# Nanobody substitutions against UPF0235 protein DMG21_15615

The target was UPF0235 protein DMG21_15615, from an Acidobacteriota bacterium.

Target sequence: MTDFRIEGKNLTFWVTVKPKSSRERLSTSSSGELCLAVHAPPVEGLANQACVRLLAESLGLPKNSIAIVAGRRSRRKLIRISGNACAGALSKLKALAGEGRSNR

Starting nanobody, numbered sequentially along its chain: EVQLVESGGGLVQAGGSLRLSCAASGSISSFRLMGWYRQAPGKQRVVVASISSSGITLYSNSVKGRFTISRDNAKNTVYLQMNSLKPEDTAVYYCWLTSLSNREYWGQGTQVTVSS

Structure prediction before any mutation:
């Protein structure tokens, strides 16, 4: 759950994408794993576009601040949020996971 | 300048319900997110729920299943339906908005008190 990495103005974390979902949402599993349910089929370009769009909409960020930096061909993807958006994004992701027990 | 006006707070017994409203007025034509933060005494302000301009919602884990955020597109107004209220929901609830230019706007807050 607490696998958020911060390096300068870059926040990285893993998500698991569930394609062909009836409803789109960002949620967490009981173990704290971030999940993105998307309408898009399991086709690389379509699933990746839906992943970035749903993150941007859920977190209130510009799409250009979000990139998939690993796992573009996998349901498990490494996301980078860059720039001034990082702190606000981190706080929302921690609230979704139920407090963010990072012990900093 | 954008102004956010909250209403609907008050005192309620545990298990009860309240509905908060927040109207955005001023020079904003659209937004990225609108929603609610809350701050309990001695605690930091934390996100409760948000809704995007396209209707995508996000809830903190502590309120999921009990609170519902919705909006009236014609009025730039968001609502927070709070059901099954608990004493730990006692806080000042702040309306909050992020514009397309990434500016944040905050209301003055409305008190919600849940007695046992």
């Amino acid at each position: 759950m607490t696998d958020f990495r911060i390096e300068g103005k870059n926040l990285t974390f893993w998500v698991t994408v569930k394609p062909k979902s009836s409803r789109e949402r960002l949620s967490t599993s009981s173990s704290g794993e971030l999940c993105l349910a998307v309408h898009a089929p399991p086709v690389e370009g379509l699933a990746n576009q839906a992943c970035v769009r749903l993150l941007a909409e859920s977190l209130g960020l510009p799409k250009n601040s979000i990139a998939i930096v690993a796992g573009r061909r996998s349901r498990r993807k490494l996301i980078r949020i860059s720039g001034n958006a990082c702190a606000g994004a981190l706080s929302k992701l921690k609230a979704l996971a139920g407090e963010g027990r990072s012990n900093r | 300048e954008v102004q956010l006006v909250e209403s609907g707070g008050g005192l309620v017994q545990a298990g009860g319900s309240l509905r908060l409203s927040c109207a955005a007025s001023g020079s904003i034509s659209s937004f990225r997110l609108m929603g609610w933060y809350r701050q309990a005494p001695g605690k930091q302000r934390v996100v409760v729920a948000s809704i995007s301009s396209s209707g995508i919602t996000l809830y903190s884990n502590s309120v999921k299943g009990r609170f519902t955020i919705s909006r009236d597109n014609a009025k730039n107004t968001v609502y927070l339906q709070m059901n099954s209220l608990k004493p730990e929901d006692t806080a000042v609830y702040y309306c909050w908005l992020t514009s397309l230019s990434n500016r944040e706007y905050w209301g003055q807050g409305t008190q919600v008190t849940v007695s046992s």

Every structure and binding change described here came from a model's prediction for each variant, and none was measured.

## S54R

S54R, in the nanobody's CDR2, left predicted binding about the same. The serine had hydrogen-bonded to E57, on a target helix. Arginine lay against that glutamate and formed salt bridges with it and with target E24, but also came close to the positive charge of target R53. Repulsion may have offset the attraction. The starting design remained the incumbent, the best so far.

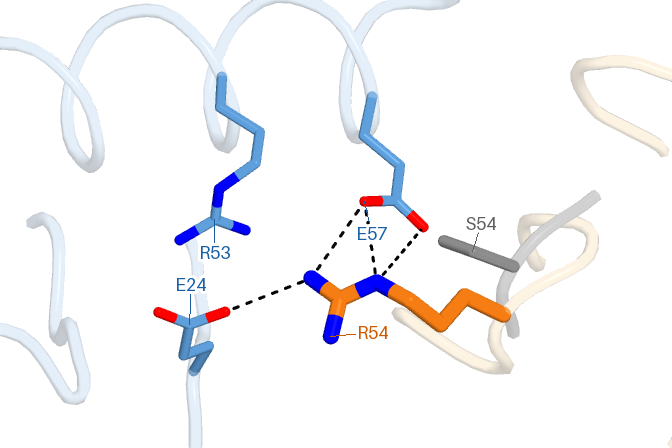
S54R near target E24, R53 and E57, with the old side chain in gray, the new one in orange and target residues in blue. Each close-up shows one of several predicted models, with close polar atoms joined by dashes; the text follows the consensus of the predictions, so the two can differ.

## R32K, I56P and N102F

Combining R32K in CDR1, I56P in CDR2 and N102F in CDR3 made predicted binding far weaker. In the incumbent, R32 had rested against target G60 and P62, I56 against target L54 and E57, and N102 against target P62. The model could not place the mutant reliably. Proline's backbone constraint may have distorted CDR2, but any of the three substitutions could have contributed.

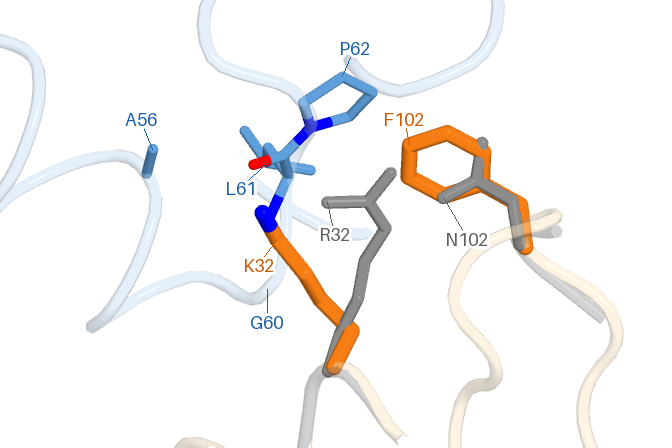
R32K and N102F, overlaid on the earlier design's pose, near target A56, G60, L61 and P62.

## S54R and Y59H

Pairing S54R with Y59H, both in CDR2, outperformed the incumbent in silico. Arginine again replaced serine's hydrogen bond to target E57 with a salt bridge and side-chain packing. Histidine only grazed target L96, as tyrosine had. Since S54R alone had been neutral, the gain probably came from Y59H or the combination, though the contacts did not show how. Both substitutions were carried forward.

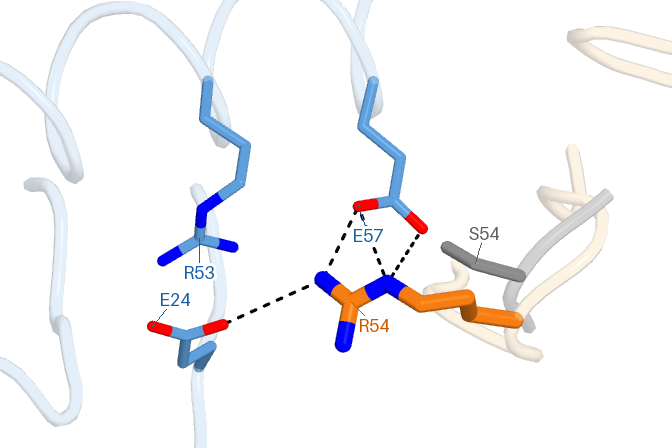
S54R beside target E24, R53 and E57.

## W96E

The CDR3 substitution W96E was predicted to stabilize the complex. Tryptophan had leaned against target K92, whereas glutamate made no lasting contact with the target. A negative charge in the neighborhood of a lysine might help at a distance, but no salt bridge appeared, and the contacts left the gain unexplained. This mutant became the incumbent.

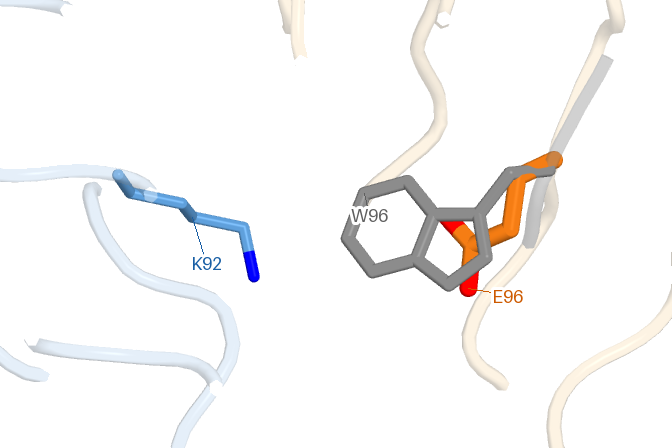
W96E and target K92.

## L58I and N102H

With L58I in CDR2 and N102H in CDR3, the nanobody was less likely to bind, by the model. Isoleucine kept leucine's contact with target L96 and added target S58, while histidine kept asparagine's contact with target P62 and added target L61. In CDR1, however, R32 lost target L61 and L33 lost target K92. The local additions may have come at the cost of the fit elsewhere, and neither was kept.

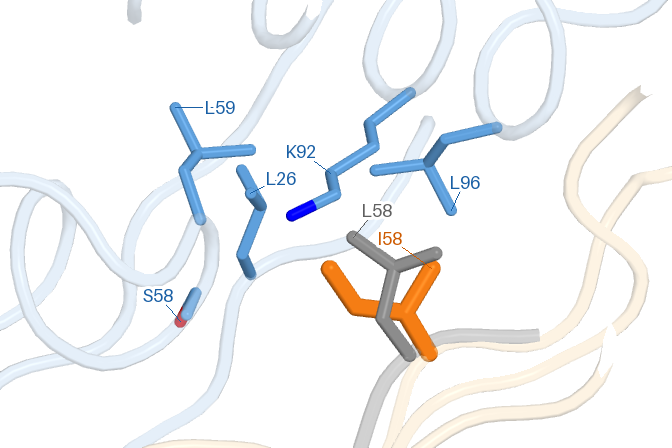
L58I among target L26, S58, L59, K92 and L96.

## S50H and R54N

The CDR2 pair S50H and R54N underperformed in silico. Where serine had only brushed target S58, histidine hydrogen-bonded to its backbone and reached target K92. Asparagine hydrogen-bonded to target E57, giving up arginine's salt bridges with that residue and target E24.

Packing was also lost between nanobody R32 and target L61, nanobody L33 and target K92, and nanobody L58 and target L96. These scattered losses may have outweighed what histidine added.

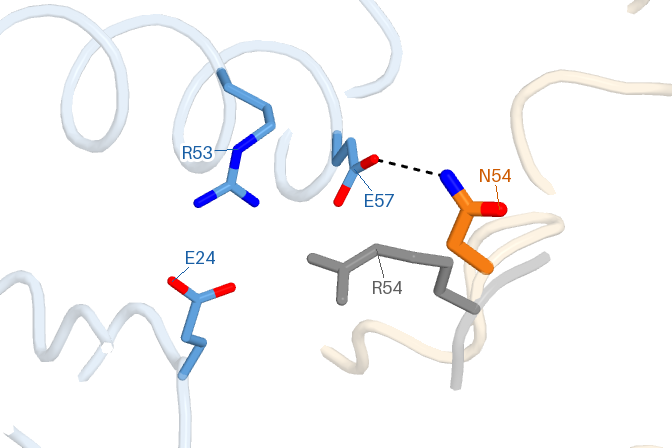
R54N near target E24, R53 and E57.

## S50N and I56R

Predicted binding was much weaker with S50N and I56R, both in CDR2. The serine had contributed little direct contact, but the isoleucine had sat against L54 and E57 of the target helix. No dependable arrangement emerged for the mutant. A long, charged arginine may be a poor partner for the target's leucine, although its effect could not be separated from the asparagine's.

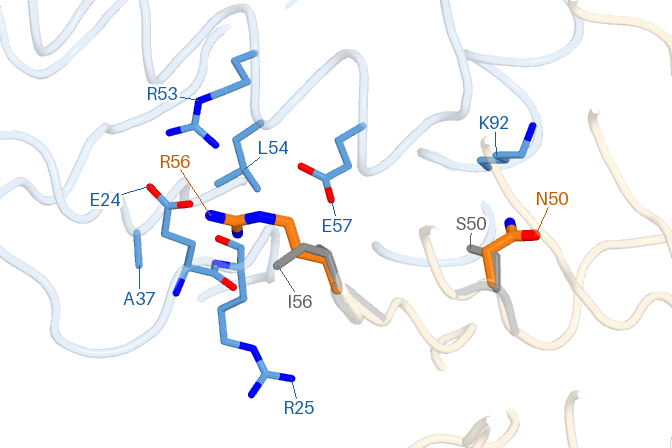
I56R and S50N, superimposed on the earlier design's pose, with target E24, R25, A37, R53, L54, E57 and K92.

## I56F and L58V

Together, I56F and L58V in CDR2 were predicted to destabilize the complex severely. I56 had met target L54 and E57, and L58 had met target L96, but the mutant's position on the target was uncertain. Both replacements were hydrophobic, so shape was a plausible problem: phenylalanine is bulkier than isoleucine, and valine has less reach than leucine.

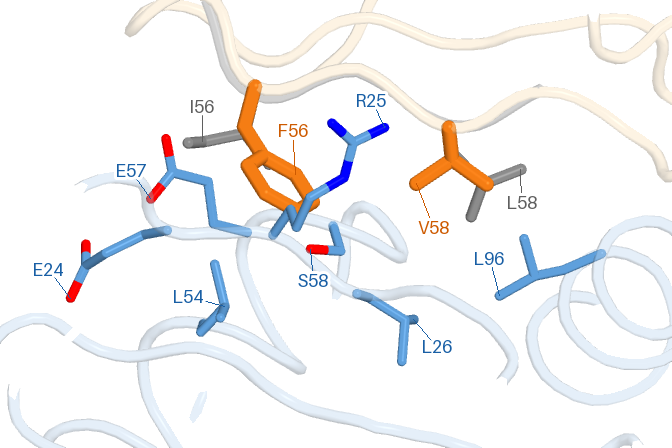
I56F and L58V, laid over the earlier design's pose, with target E24, R25, L26, L54, E57, S58 and L96.

## R32L

On its own, R32L in CDR1 weakened predicted binding. Arginine had stretched along target G60, L61 and P62, just past the helix, while leucine touched only G60. Nanobody L33 also lost target K92, and nanobody I56 lost target E57. Arginine's long, flexible side chain seemed to suit this loop better than a shorter, branched one, and it stayed.

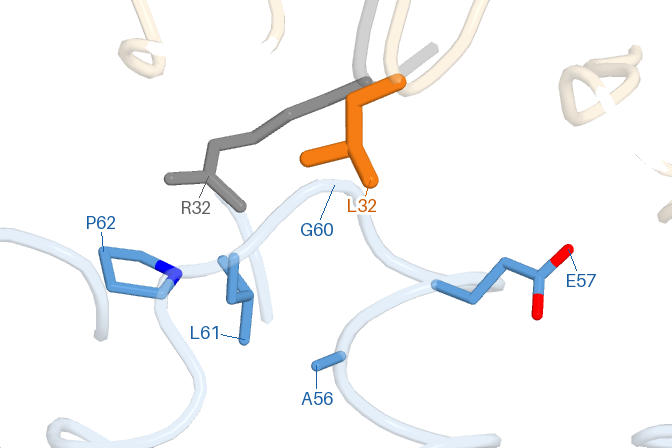
R32L beside target A56, E57, G60, L61 and P62.

## R54P

R54P, in CDR2, left the nanobody far less likely to bind, by the model. Arginine had formed salt bridges with target E24 and E57, and with proline no trustworthy complex was found. Lost charge seemed an insufficient explanation, because serine had done as well as arginine earlier. More plausibly, proline's rigid ring and lack of a backbone NH disturbed the loop facing target E57.

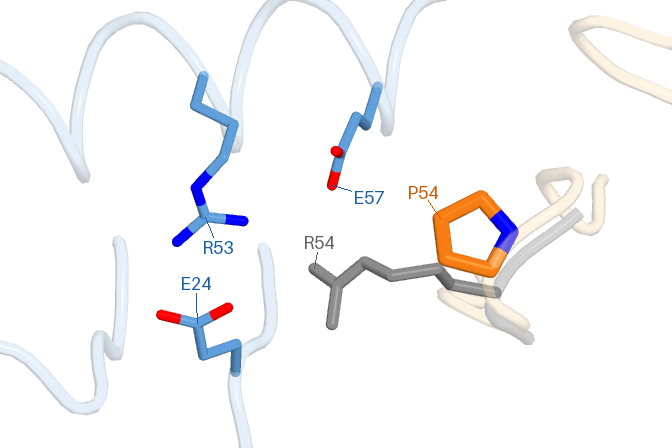
R54P with target E24, R53 and E57.

## R32H and T98I

The mutant carrying R32H in CDR1 and T98I in CDR3 underperformed the incumbent in silico. Histidine hydrogen-bonded to the backbone of target A56 and L61 and still touched target G60, but lacked arginine's packing against L61 and P62. Isoleucine settled against target G60, which threonine had only skimmed. Nanobody L33 again lost target K92, so the new contacts may not have made up for a looser CDR1.

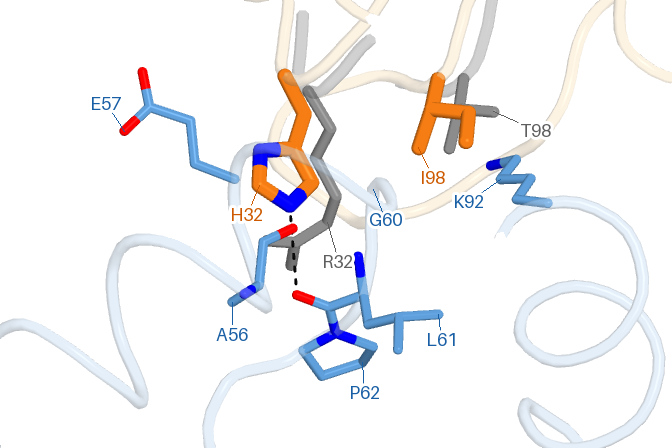
R32H and T98I near target A56, E57, G60, L61, P62 and K92.

## R32K, L33S and N102K

R32K and L33S in CDR1, with N102K in CDR3, were predicted to destabilize the complex greatly. R32 and N102 had both touched the target around P62, while L33 had bridged target L59, G60 and K92. The model could not settle on a binding mode for the mutant. Replacing that leucine with a small polar serine probably removed useful nonpolar surface, though the lysines may also have mattered.

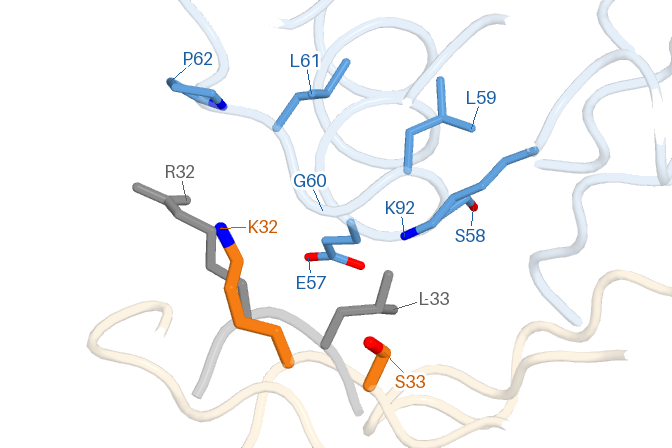
R32K and L33S with target E57, S58, L59, G60, L61, P62 and K92.

## R54S

Reverting the CDR2 arginine with R54S made no appreciable difference to predicted binding. The salt bridges with target E24 and E57 disappeared, as did the unfavorable approach to target R53, and serine hydrogen-bonded to E57. This echoed the first mutant and suggested that a small polar contact served as well as a charge here. The incumbent kept R54.

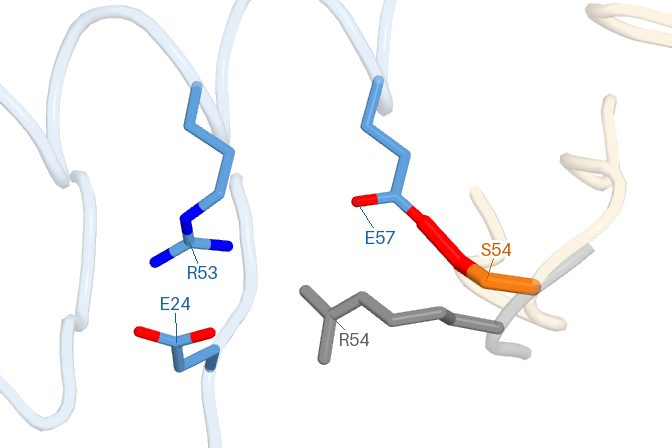
R54S alongside target E24, R53 and E57.

## I56V and H59Y

Predicted binding weakened when I56V was combined with the reversion H59Y in CDR2. Valine met target L54 and E57 just as isoleucine had, and tyrosine, like histidine, made only glancing contact with target L96. Elsewhere, nanobody L33 lost target K92 and framework residue N61 lost target G98. The result fitted a benefit from H59, but valine's smaller surface could also have been responsible.

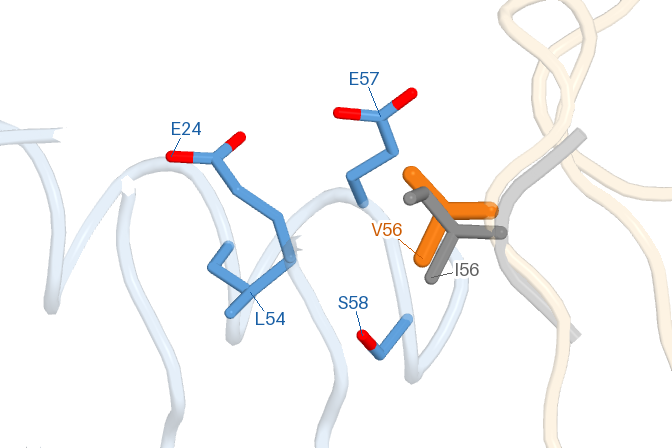
I56V near target E24, L54, E57 and S58.

## S50W, S53G and E96W

With S50W and S53G in CDR2 and E96W in CDR3, predicted binding was stronger. Unlike the serine, W50 hydrogen-bonded to the backbone of target S58 and lay against target K92 and L96. Tryptophan suits such a site, offering an NH donor and a broad nonpolar face. G53 lightly touched target E57, where serine had made no steady contact, and the restored W96 regained target K92.

Nanobody L58 added target L26 and S58, R54 exchanged its salt bridge to target E57 for a backbone hydrogen bond, and R32 lost target L61. W50 made the most conspicuous new contacts, but its contribution was not isolated. All three substitutions entered the incumbent.

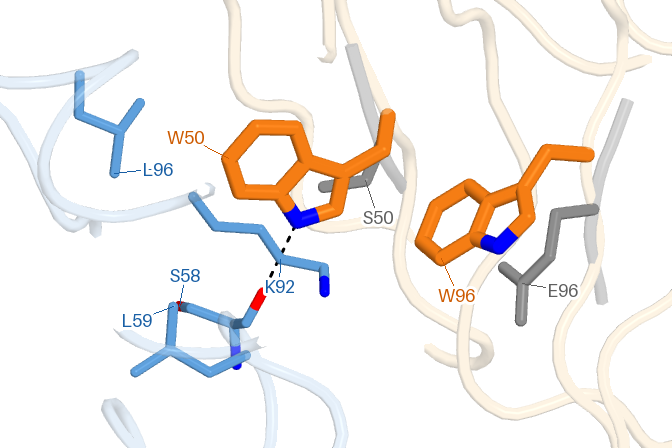
S50W and E96W with target S58, L59, K92 and L96.

## S52A, G53H and L58K

The CDR2 combination S52A, G53H and L58K underperformed by a wide margin in silico. S52 had hydrogen-bonded to target E57, G53 had sat at the edge of that residue, and L58 had nestled among target L26, S58 and L96. The mutant could not be positioned with confidence. Alanine removed a hydroxyl, histidine added bulk, and lysine put a charge where two target leucines had been contacted. Each was a plausible cost.

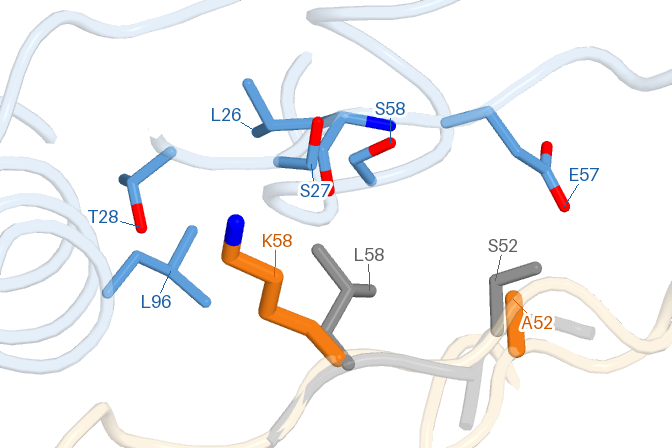
L58K and S52A, overlaid on the earlier design's pose, with target L26, S27, T28, E57, S58 and L96.

## W50S and I56L

W50S and I56L, both in CDR2, made binding much less likely, by the model. Serine hardly reached target S58, giving up tryptophan's backbone hydrogen bond and its packing against target K92 and L96. Leucine touched target L54 and S58 as well as E57, isoleucine's partner.

Nanobody R32 and N102 gained target P62, but R54 lost its backbone hydrogen bond to target E57 and L58 lost target L26. The pattern suggested that W50 was an anchor, although I56L may have shared responsibility.

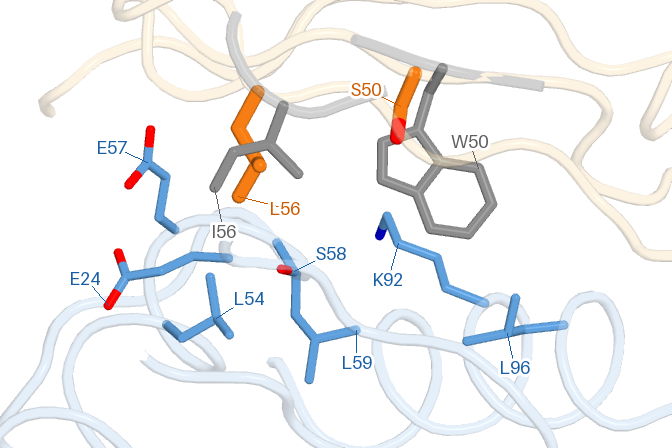
I56L and W50S among target E24, L54, E57, S58, L59, K92 and L96.

## S52T, L58I and W96F

Three conservative substitutions, S52T and L58I in CDR2 and W96F in CDR3, were predicted to destabilize the complex. Threonine preserved serine's hydrogen bond and packing with target E57. Isoleucine retained target S58 and L96 but missed L26, and phenylalanine did not hold tryptophan's contact with target K92. Nanobody R54 swapped its backbone hydrogen bond to target E57 for a salt bridge, and N61 lost target G98. Several small packing losses may have added up.

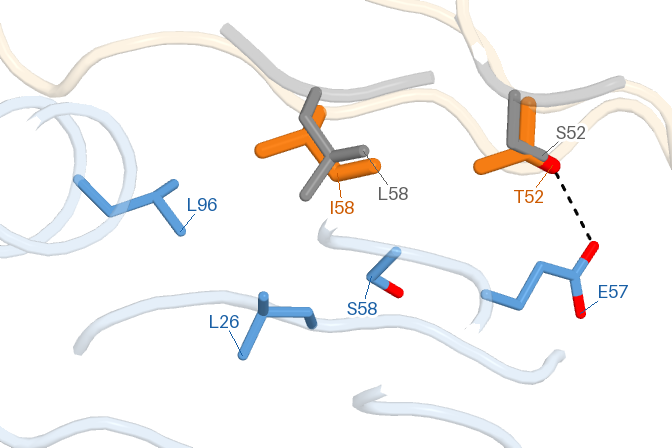
L58I and S52T near target L26, E57, S58 and L96.

## G53K and R54Y

Changing adjacent CDR2 residues with G53K and R54Y weakened predicted binding sharply. Glycine had just touched target E57, while R54 had lain against it and shared a backbone hydrogen bond. The model offered no convincing placement for the mutant. Losing glycine's flexibility or introducing a bulky ring might have disrupted the turn, but the two effects could not be told apart.

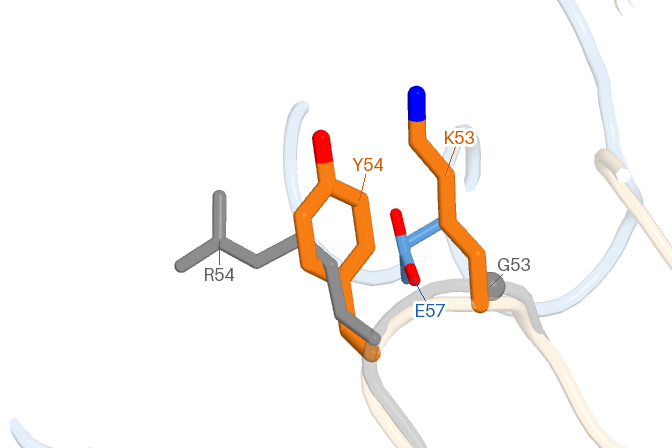
R54Y and G53K, superimposed on the earlier design's pose, beside target E57.

## The best design

The best design overall was the incumbent established by S50W, S53G and E96W. With position 96 back to tryptophan, it differed from the start by S50W, S53G, S54R and Y59H, all in CDR2. Its predicted binding was far stronger than the starting nanobody's, and the model was confident in the interface.

Final sequence: EVQLVESGGGLVQAGGSLRLSCAASGSISSFRLMGWYRQAPGKQRVVVAWISGRGITLHSNSVKGRFTISRDNAKNTVYLQMNSLKPEDTAVYYCWLTSLSNREYWGQGTQVTVSS

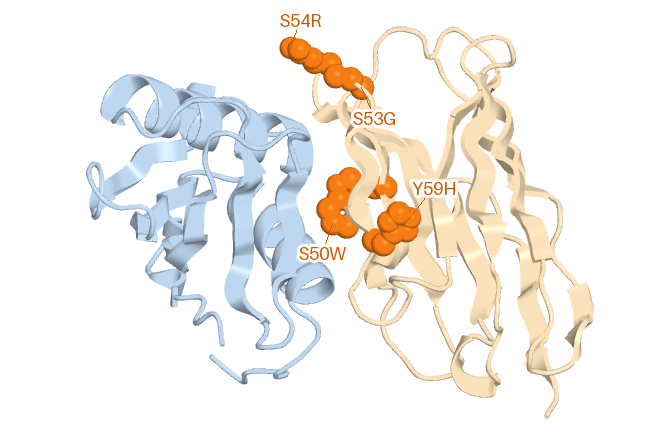
The whole final complex, with the target in pale blue, the nanobody in pale orange and side chains that differ from the start as orange spheres.

## What this target wants from a binder

The predictions favored a binder spanning two helical stretches of the target, around E57 to L59 and K92 to L96. Tryptophan at nanobody position 50 linked them, reaching the target S58 backbone and the nonpolar parts of K92 and L96. Leucines at nanobody 33 and 58 flanked it, with L33 against target L59, G60 and K92, and L58 against target L26, S58 and L96. In the framework, V47 met target K92, S60 met target A95, and N61 made a backbone hydrogen bond to A95.

Around target E57, the predictions favored a small hydroxyl at nanobody 52, glycine at 53, serine or arginine at 54, and isoleucine at 56. Arginine at nanobody 32 beat leucine beside the target's G60 loop. Histidine at nanobody 59 accompanied a gain without a clear contact to explain it. Position 96 was ambiguous: glutamate helped before W50 arrived, yet the best design carried tryptophan.

Proline at nanobody 54 was the clearest thing to avoid. Every mutant that replaced L33, I56 or L58 also fared worse in the model, as did those with large residues at 53, though all carried other substitutions. Extra salt bridges or hydrogen bonds did not reliably help, and the predictions generally favored preserving the packing across both helices.